Biochemist: The target is a DUF982 domain-containing protein from Phyllobacteriaceae: MAGEAAVQFSVSVWVRDGEIGVSPISTVEEALAFIKEWPVDKRGPLYFVASNSLESAVSKSIAADEARARFMDFCDEAGVLAEGRIAL

The starting nanobody, numbered sequentially along its chain, is: QVQLQESGGGLVQAGGSLRLSCAASGSISRIYLMGWYRQAPGKQRELVAHSYIDGRTKYADSVKGRFTISRDNAKNTVYLQMNSLKPEDTAVYYCNAIVIEGDDGAQEYWGQGTQVTVSS

Predicted complex (target, then binder):
Amino acid sequence: MAGEAAVQFSVSVWVRDGEIGVSPISTVEEALAFIKEWPVDKRGPLYFVASNSLESAVSKSIAADEARARFMDFCDEAGVLAEGRIAL
Amino acid sequence: QVQLQESGGGLVQAGGSLRLSCAASGSISRIYLMGWYRQAPGKQRELVAHSYIDGRTKYADSVKGRFTISRDNAKNTVYLQMNSLKPEDTAVYYCNAIVIEGDDGAQEYWGQGTQVTVSS
């Protein structure tokens, strides 16, 4: 744990990226980058809880996997949660 | 400013049933969802069930068909009916709520937990 390692999730979250692609989200920082682009007019309660939880995980106020759970809840509500390894 | 109070935990034999309750009180505007998580010793906290303001529900695969979440919006209370209990269901059960704050915010709240112990 020496150095500036990214804050890792224990298991990646797979998200839909565009109409047919999927991408793994493996760190808190990656999840923040993803959610930052979410349209302002589509930001509901789960967006705000996920955003706050991810920021808290960056500051290490909560565990990364706690923020992962909130991020997954957001992704599921937003319709972008995928099943992981998708055979395309 | 929201407090969640769980009740209904206890000791039960395998195959038995328990009903958990969680009441929200305090400065409550609109509760977007209420739900239950559980944590067994040495394990991470895991989702059990969510009940959303629009009536949707979600369950962990391990409890589907055995547990039922329901909600009384007038009382800001959520219930978890747990049937066909197994020793693997032994855990501290935590109530959680996500409360809408104004136009563009929400806060997450947690209860203190209630012990459920299922003996074989």

Structural biologist: All structures and binding effects here come from computational prediction, not laboratory measurement.

Biochemist: What do isoleucine in place of Tyr32 in CDR1 and tryptophan in place of Ile100 in CDR3 do?

Structural biologist: The predicted effect is negative. In the template, our running best, both touch the target's Pro45, and Tyr32 also meets Leu46 and hydrogen-bonds to Glu77. Isoleucine cannot make that bond, and tryptophan may be too bulky, but no reliable pose emerges.

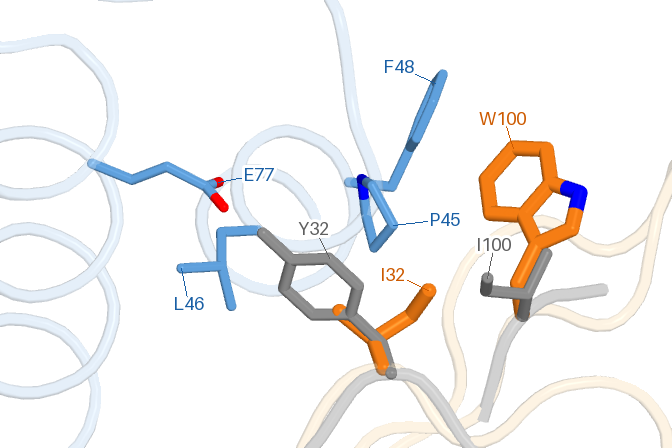
Isoleucine 32 and tryptophan 100 overlaid near Pro45, Leu46 and Glu77, with old side chains gray, new ones orange and target residues blue. Each close-up shows one of several predicted models, with close polar atoms joined by dashes; the discussion ignores those that don't recur across predictions.

Biochemist: And threonine in place of Tyr32, with isoleucine in place of Asp104 in CDR3?

Structural biologist: Predicted binding is about unchanged. Threonine only grazes the target's Pro45, and position 104 leaves Phe48. The binder's Leu33, His50 and Tyr52 gain packing on Pro45 and Leu46, perhaps compensating.

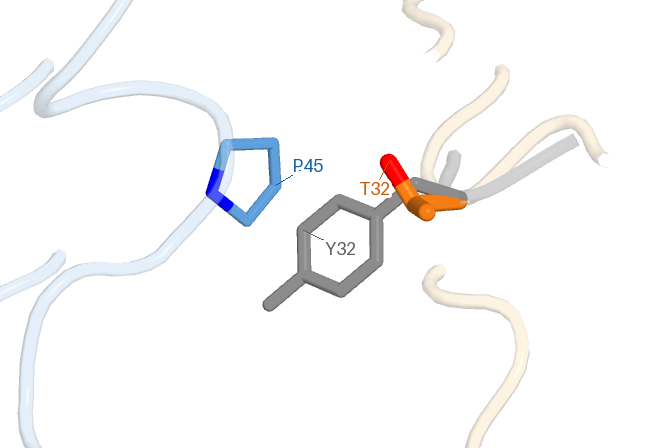
Threonine 32 beside the target's Pro45.

Biochemist: What about alanine in place of Tyr32 and aspartate in place of Leu33?

Structural biologist: They are expected to hurt, and the pose is uncertain. Alanine lacks the ring and hydroxyl, while aspartate could bring charge near the target's nonpolar Leu46, which Leu33 brushes.

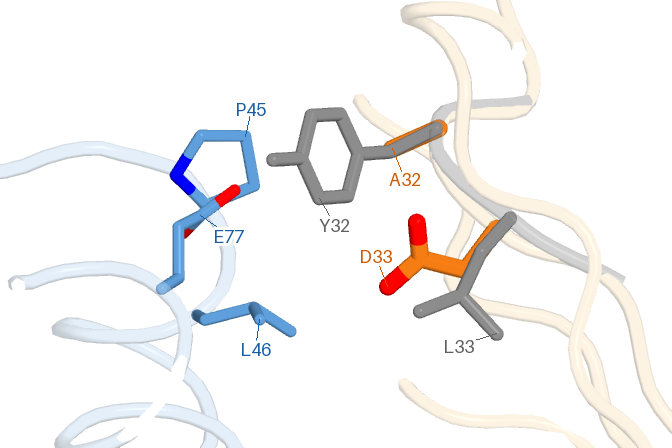
Alanine 32 and aspartate 33 overlaid near the target's Pro45, Leu46 and Glu77.

Biochemist: Next come phenylalanine in place of Ser29, asparagine in place of Gly105 and aspartate in place of Glu108.

Structural biologist: The predicted effect is neutral. Position 29 still makes no lasting contact, and 105 still skims the target's Phe48. Aspartate, though shorter, keeps glutamate's packing on Val49 and salt bridge to Arg70.

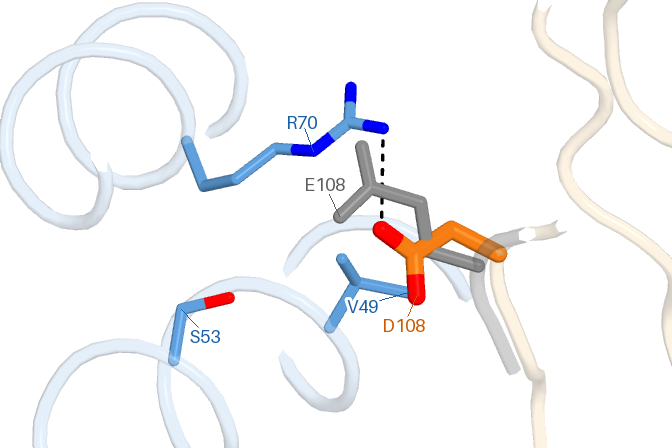
Aspartate 108 with the target's Val49 and Arg70.

Biochemist: How about valine in place of Ile98 and glutamate in place of Asp104, both in CDR3?

Structural biologist: That variant is predicted to bind worse, with no dependable pose. Ile98 rests on the target's Val49, and Asp104 on Phe48. Both edits keep the chemistry but alter length, so reach may matter.

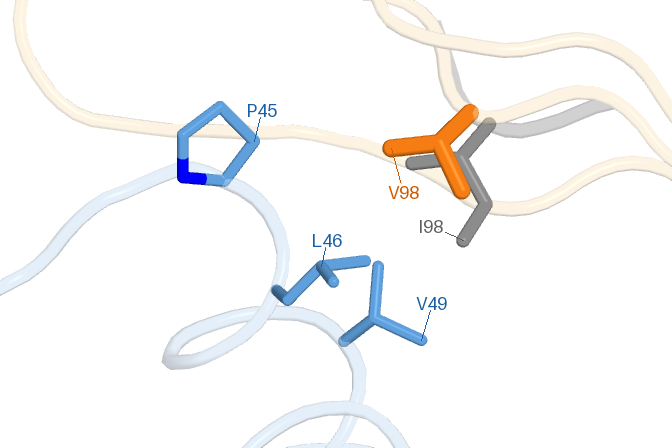
Valine 98 near the target's Pro45, Leu46 and Val49.

Biochemist: And lysine in place of Tyr32, with methionine in place of Ile100?

Structural biologist: These are expected to enhance affinity, and become the template. Lysine gives up most of tyrosine's contacts, but flexible methionine reaches the target's Phe48 as well as Pro45. The binder's Leu33, His50 and Tyr52 gain packing, while Lys58 loses its salt bridge to the target's Asp76. Methionine's wider nonpolar contact may help, though this trial cannot isolate it.

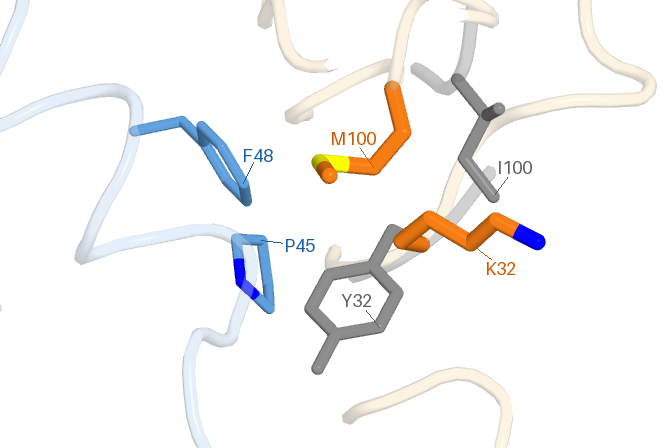
Lysine 32 and methionine 100 with the target's Pro45 and Phe48.

Biochemist: What follows from arginine in place of Lys32, tryptophan in place of Tyr52 in CDR2 and asparagine in place of Glu108?

Structural biologist: The predicted effect is strongly negative, and placement is unreliable. Tyr52 lies against the target's Pro45 and hydrogen-bonds to Glu77, a fit tryptophan may spoil. Asparagine also lacks the charge that pairs with Arg70.

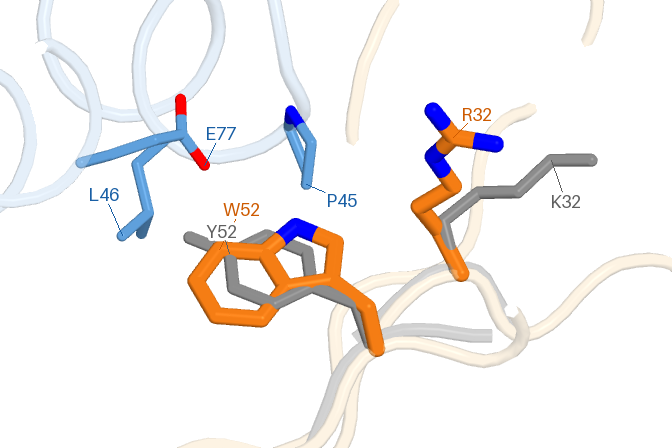
Tryptophan 52 and arginine 32 overlaid near the target's Pro45, Leu46 and Glu77.

Biochemist: Then glutamate in place of Arg30, asparagine in place of Lys58 and aspartate in place of Asn96?

Structural biologist: This design is predicted to bind better and becomes the template. In CDR2, Lys58 hydrogen-bonds to the backbone of the target's Asp76, and the shorter asparagine also bonds to that residue. Asp96 in CDR3 just reaches Arg70, whose opposite charge may attract it. Position 30 makes no stable contact either way.

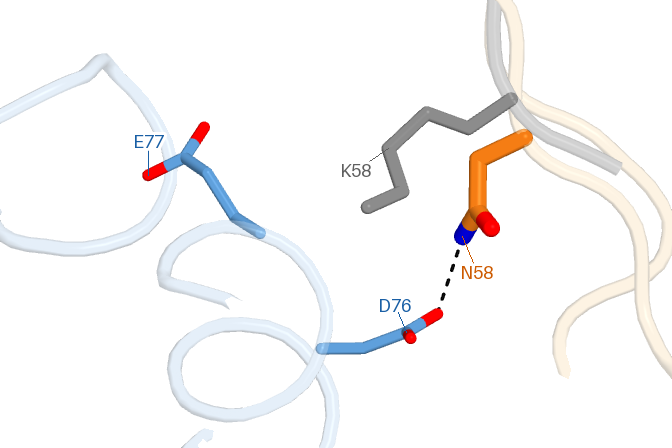
Asparagine 58 with the target's Asp76 and Glu77.

Biochemist: What of lysine in place of Arg56, serine in place of Met100 and isoleucine in place of Asp104?

Structural biologist: They are expected to hurt badly, leaving no trustworthy pose. Arg56 and Asp104 only brush the target here, whereas Met100 covers its Pro45 and Phe48. Small, polar serine probably cannot replace that packing.

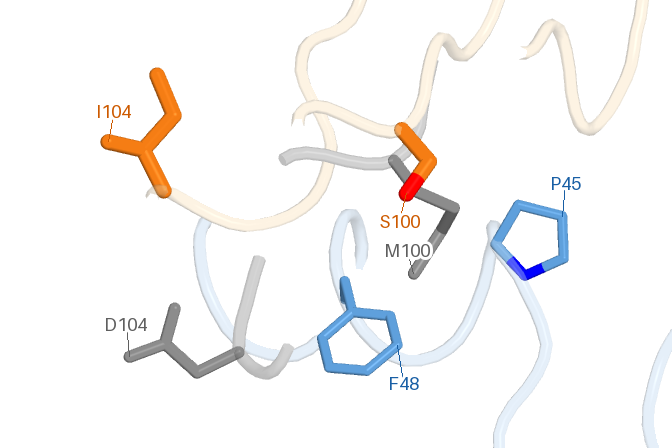
Serine 100 and isoleucine 104 overlaid near the target's Pro45 and Phe48.

Biochemist: And histidine in place of Tyr52, with tyrosine in place of Asn58?

Structural biologist: Much worse binding is predicted, without a settled pose. Histidine may fall short of the target's Glu77, and tyrosine may be too large to reproduce asparagine's bond to Asp76.

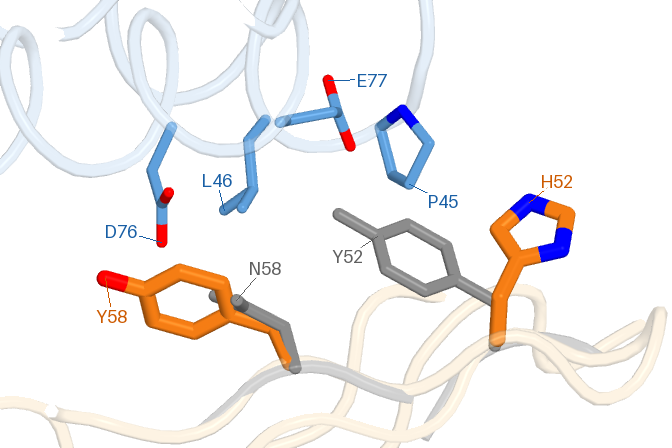
Histidine 52 and tyrosine 58 overlaid near the target's Pro45, Asp76 and Glu77.

Biochemist: Now take tyrosine in place of Lys32, glutamate in place of Asp103 and serine in place of Glu108.

Structural biologist: The predicted effect is positive, giving a new template. Where lysine meets only the target's Pro45, tyrosine adds Leu46 and a hydrogen bond to Glu77. Serine trades the Arg70 salt bridge for a hydrogen bond, and Glu103 makes no firm contact. The pose shifts: the binder's Leu33, His50 and Tyr52 lose some packing, while framework Tyr37 and Gln44 gain hydrogen bonds to the target's Ala69 backbone and Ser10. The gain may reflect this whole rearrangement.

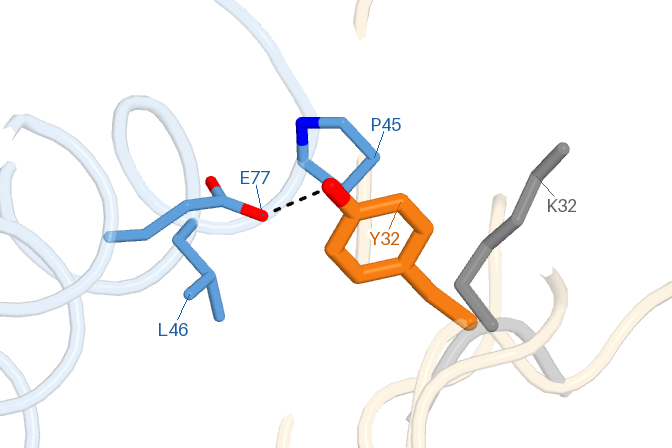
Tyrosine 32 with the target's Pro45, Leu46 and Glu77.

Biochemist: What about tyrosine in place of Arg56, lysine in place of Asn58 and glutamate in place of Ser108?

Structural biologist: They are expected to reduce affinity sharply, and the pose is unclear. Lys58 and Glu108 both appear in earlier templates, so suspicion falls on losing Arg56's salt bridge to the target's Glu77, although they may also suit the shifted pose less well.

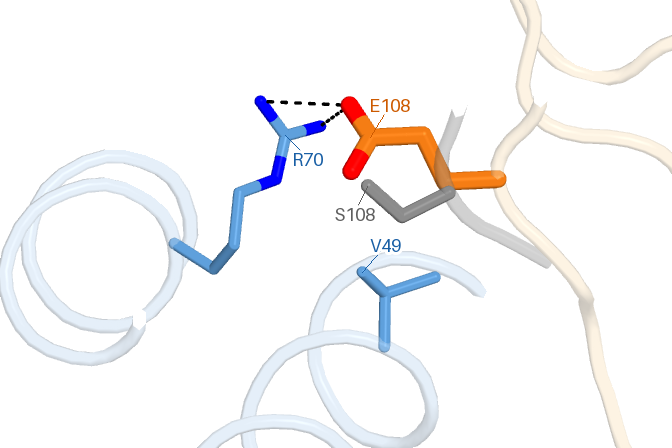
Glutamate 108 near the target's Val49 and Arg70.

Biochemist: And histidine in place of Asn58, valine in place of Asp104 and histidine in place of Ser108?

Structural biologist: This is predicted to bind far worse, with no credible pose. Rigid rings may not reproduce the hydrogen bonds to the target's Asp76 and Arg70, and valine alters the residue resting on Phe48.

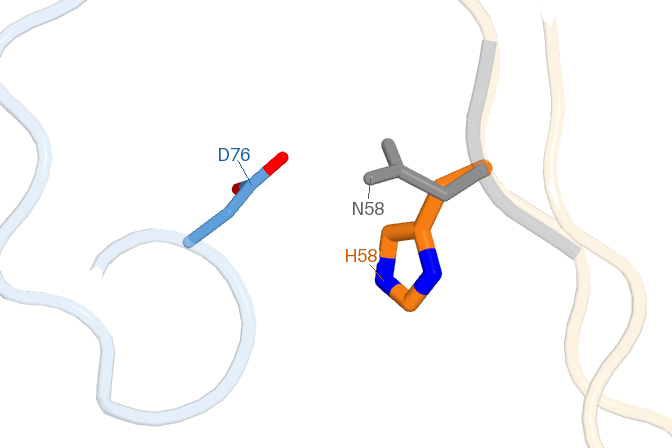
Histidine 58 overlaid near the target's Asp76.

Biochemist: How do glutamate in place of Tyr32, tyrosine in place of Arg56 and leucine in place of Ile98 fare?

Structural biologist: The predicted effect is very negative, and no pose is convincing. Two partners of the target's Glu77 disappear, and glutamate could repel it. Leucine also reshapes the side chain fitted against Leu46, Val49 and Arg70.

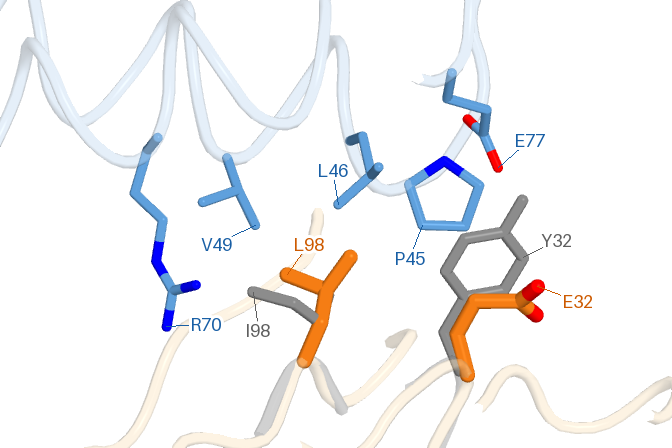
Leucine 98 and glutamate 32 overlaid near the target's Leu46, Val49 and Glu77.

Biochemist: And aspartate in place of Tyr32, with glycine in place of Leu33?

Structural biologist: Expect a large predicted loss in affinity, with the pose unresolved. Both original residues cover the target's Leu46. Glycine has no side chain to offer, and aspartate would probably put like charge near Glu77.

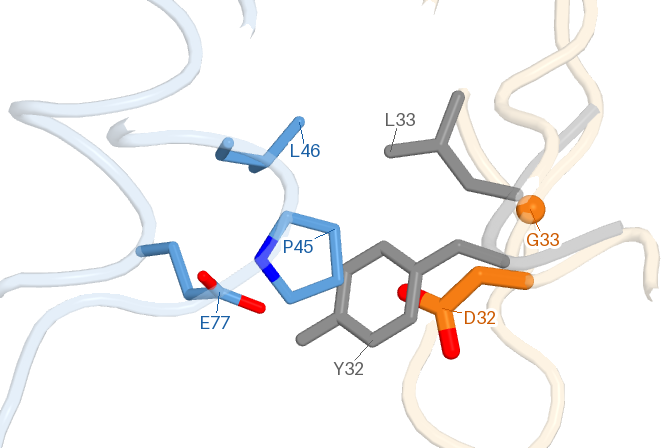
Aspartate 32 and glycine 33 overlaid near the target's Pro45, Leu46 and Glu77.

Biochemist: What about leucine in place of Asp96, phenylalanine in place of Ser108 and glutamine in place of Tyr109?

Structural biologist: They are expected to hurt greatly, and the placement is doubtful. The target's Arg70 forms a salt bridge with Asp96, hydrogen-bonds to Ser108 and grazes Tyr109. Leucine and phenylalanine can supply neither polar bond, which probably outweighs relieving Asp96's repulsion from the target's Asp73.

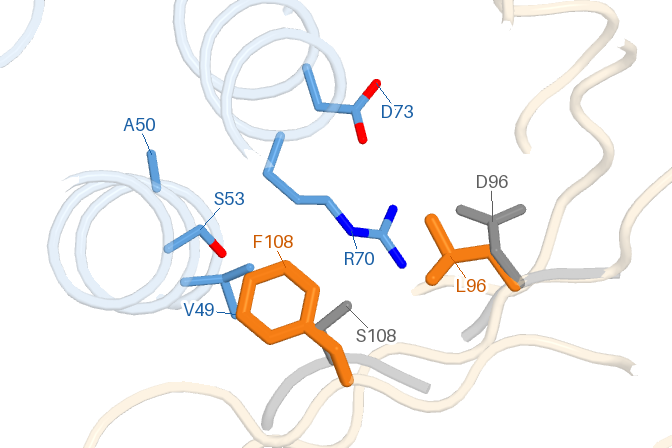
Phenylalanine 108 and leucine 96 overlaid near the target's Val49, Arg70 and Asp73.

Biochemist: And valine in place of Ile98, with asparagine in place of Ser108?

Structural biologist: The variant is predicted to bind much worse. The pose shifts, and valine keeps the target's Leu46 and Val49 but loses Arg70. Asparagine retains the Arg70 hydrogen bond and adds packing, so the contacts hardly explain so large a drop.

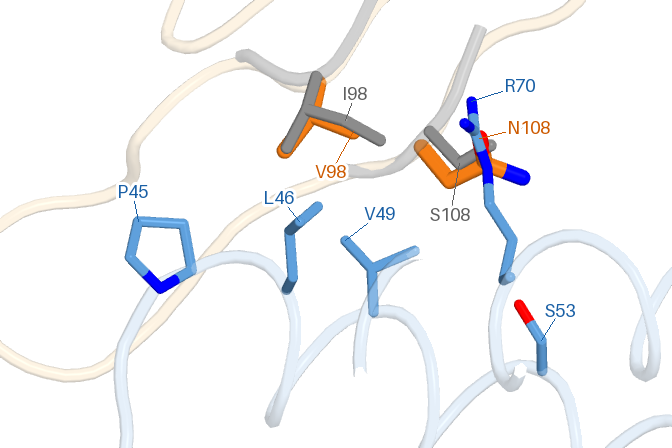
Valine 98 and asparagine 108 with the target's Leu46, Val49 and Arg70.

Biochemist: Which design is best overall?

Structural biologist: The template carrying Glu30, Asn58, Asp96, Met100, Glu103 and Ser108, with Tyr32 restored. It has a confidently modelled interface and is predicted to bind far better than the start: QVQLQESGGGLVQAGGSLRLSCAASGSISEIYLMGWYRQAPGKQRELVAHSYIDGRTNYADSVKGRFTISRDNAKNTVYLQMNSLKPEDTAVYYCDAIVMEGEDGAQSYWGQGTQVTVSS

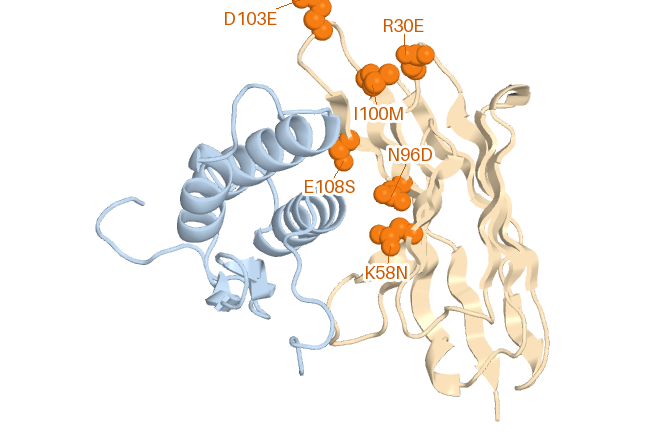
The final complex, with the target pale blue, the binder pale orange and side chains differing from the start as orange spheres.

Biochemist: What does this target want from a binder?

Structural biologist: The predictions favor nonpolar cover for its Pro45, Leu46 and Val49, supplied by the binder's Tyr32, Leu33, Tyr52, Ile98 and Met100, with Asp104 against the target's Phe48. Its acidic Glu77 and Asp76 suit hydrogen-bond donors: Tyr32 and positively charged Arg56 for the first, Asn58 for the second. Its Arg70 suits an acid at 96 and a small polar residue at 108. The binder's framework contributes through Tyr37, Gln44 and Trp110.

The predictions disfavor acids at 32, stripping the side chain from 33, replacing Ile98, Tyr52 or Arg56, serine or tryptophan at 100, and rings at 58 or 108. Since edits always come in groups, each of these preferences remains an inference.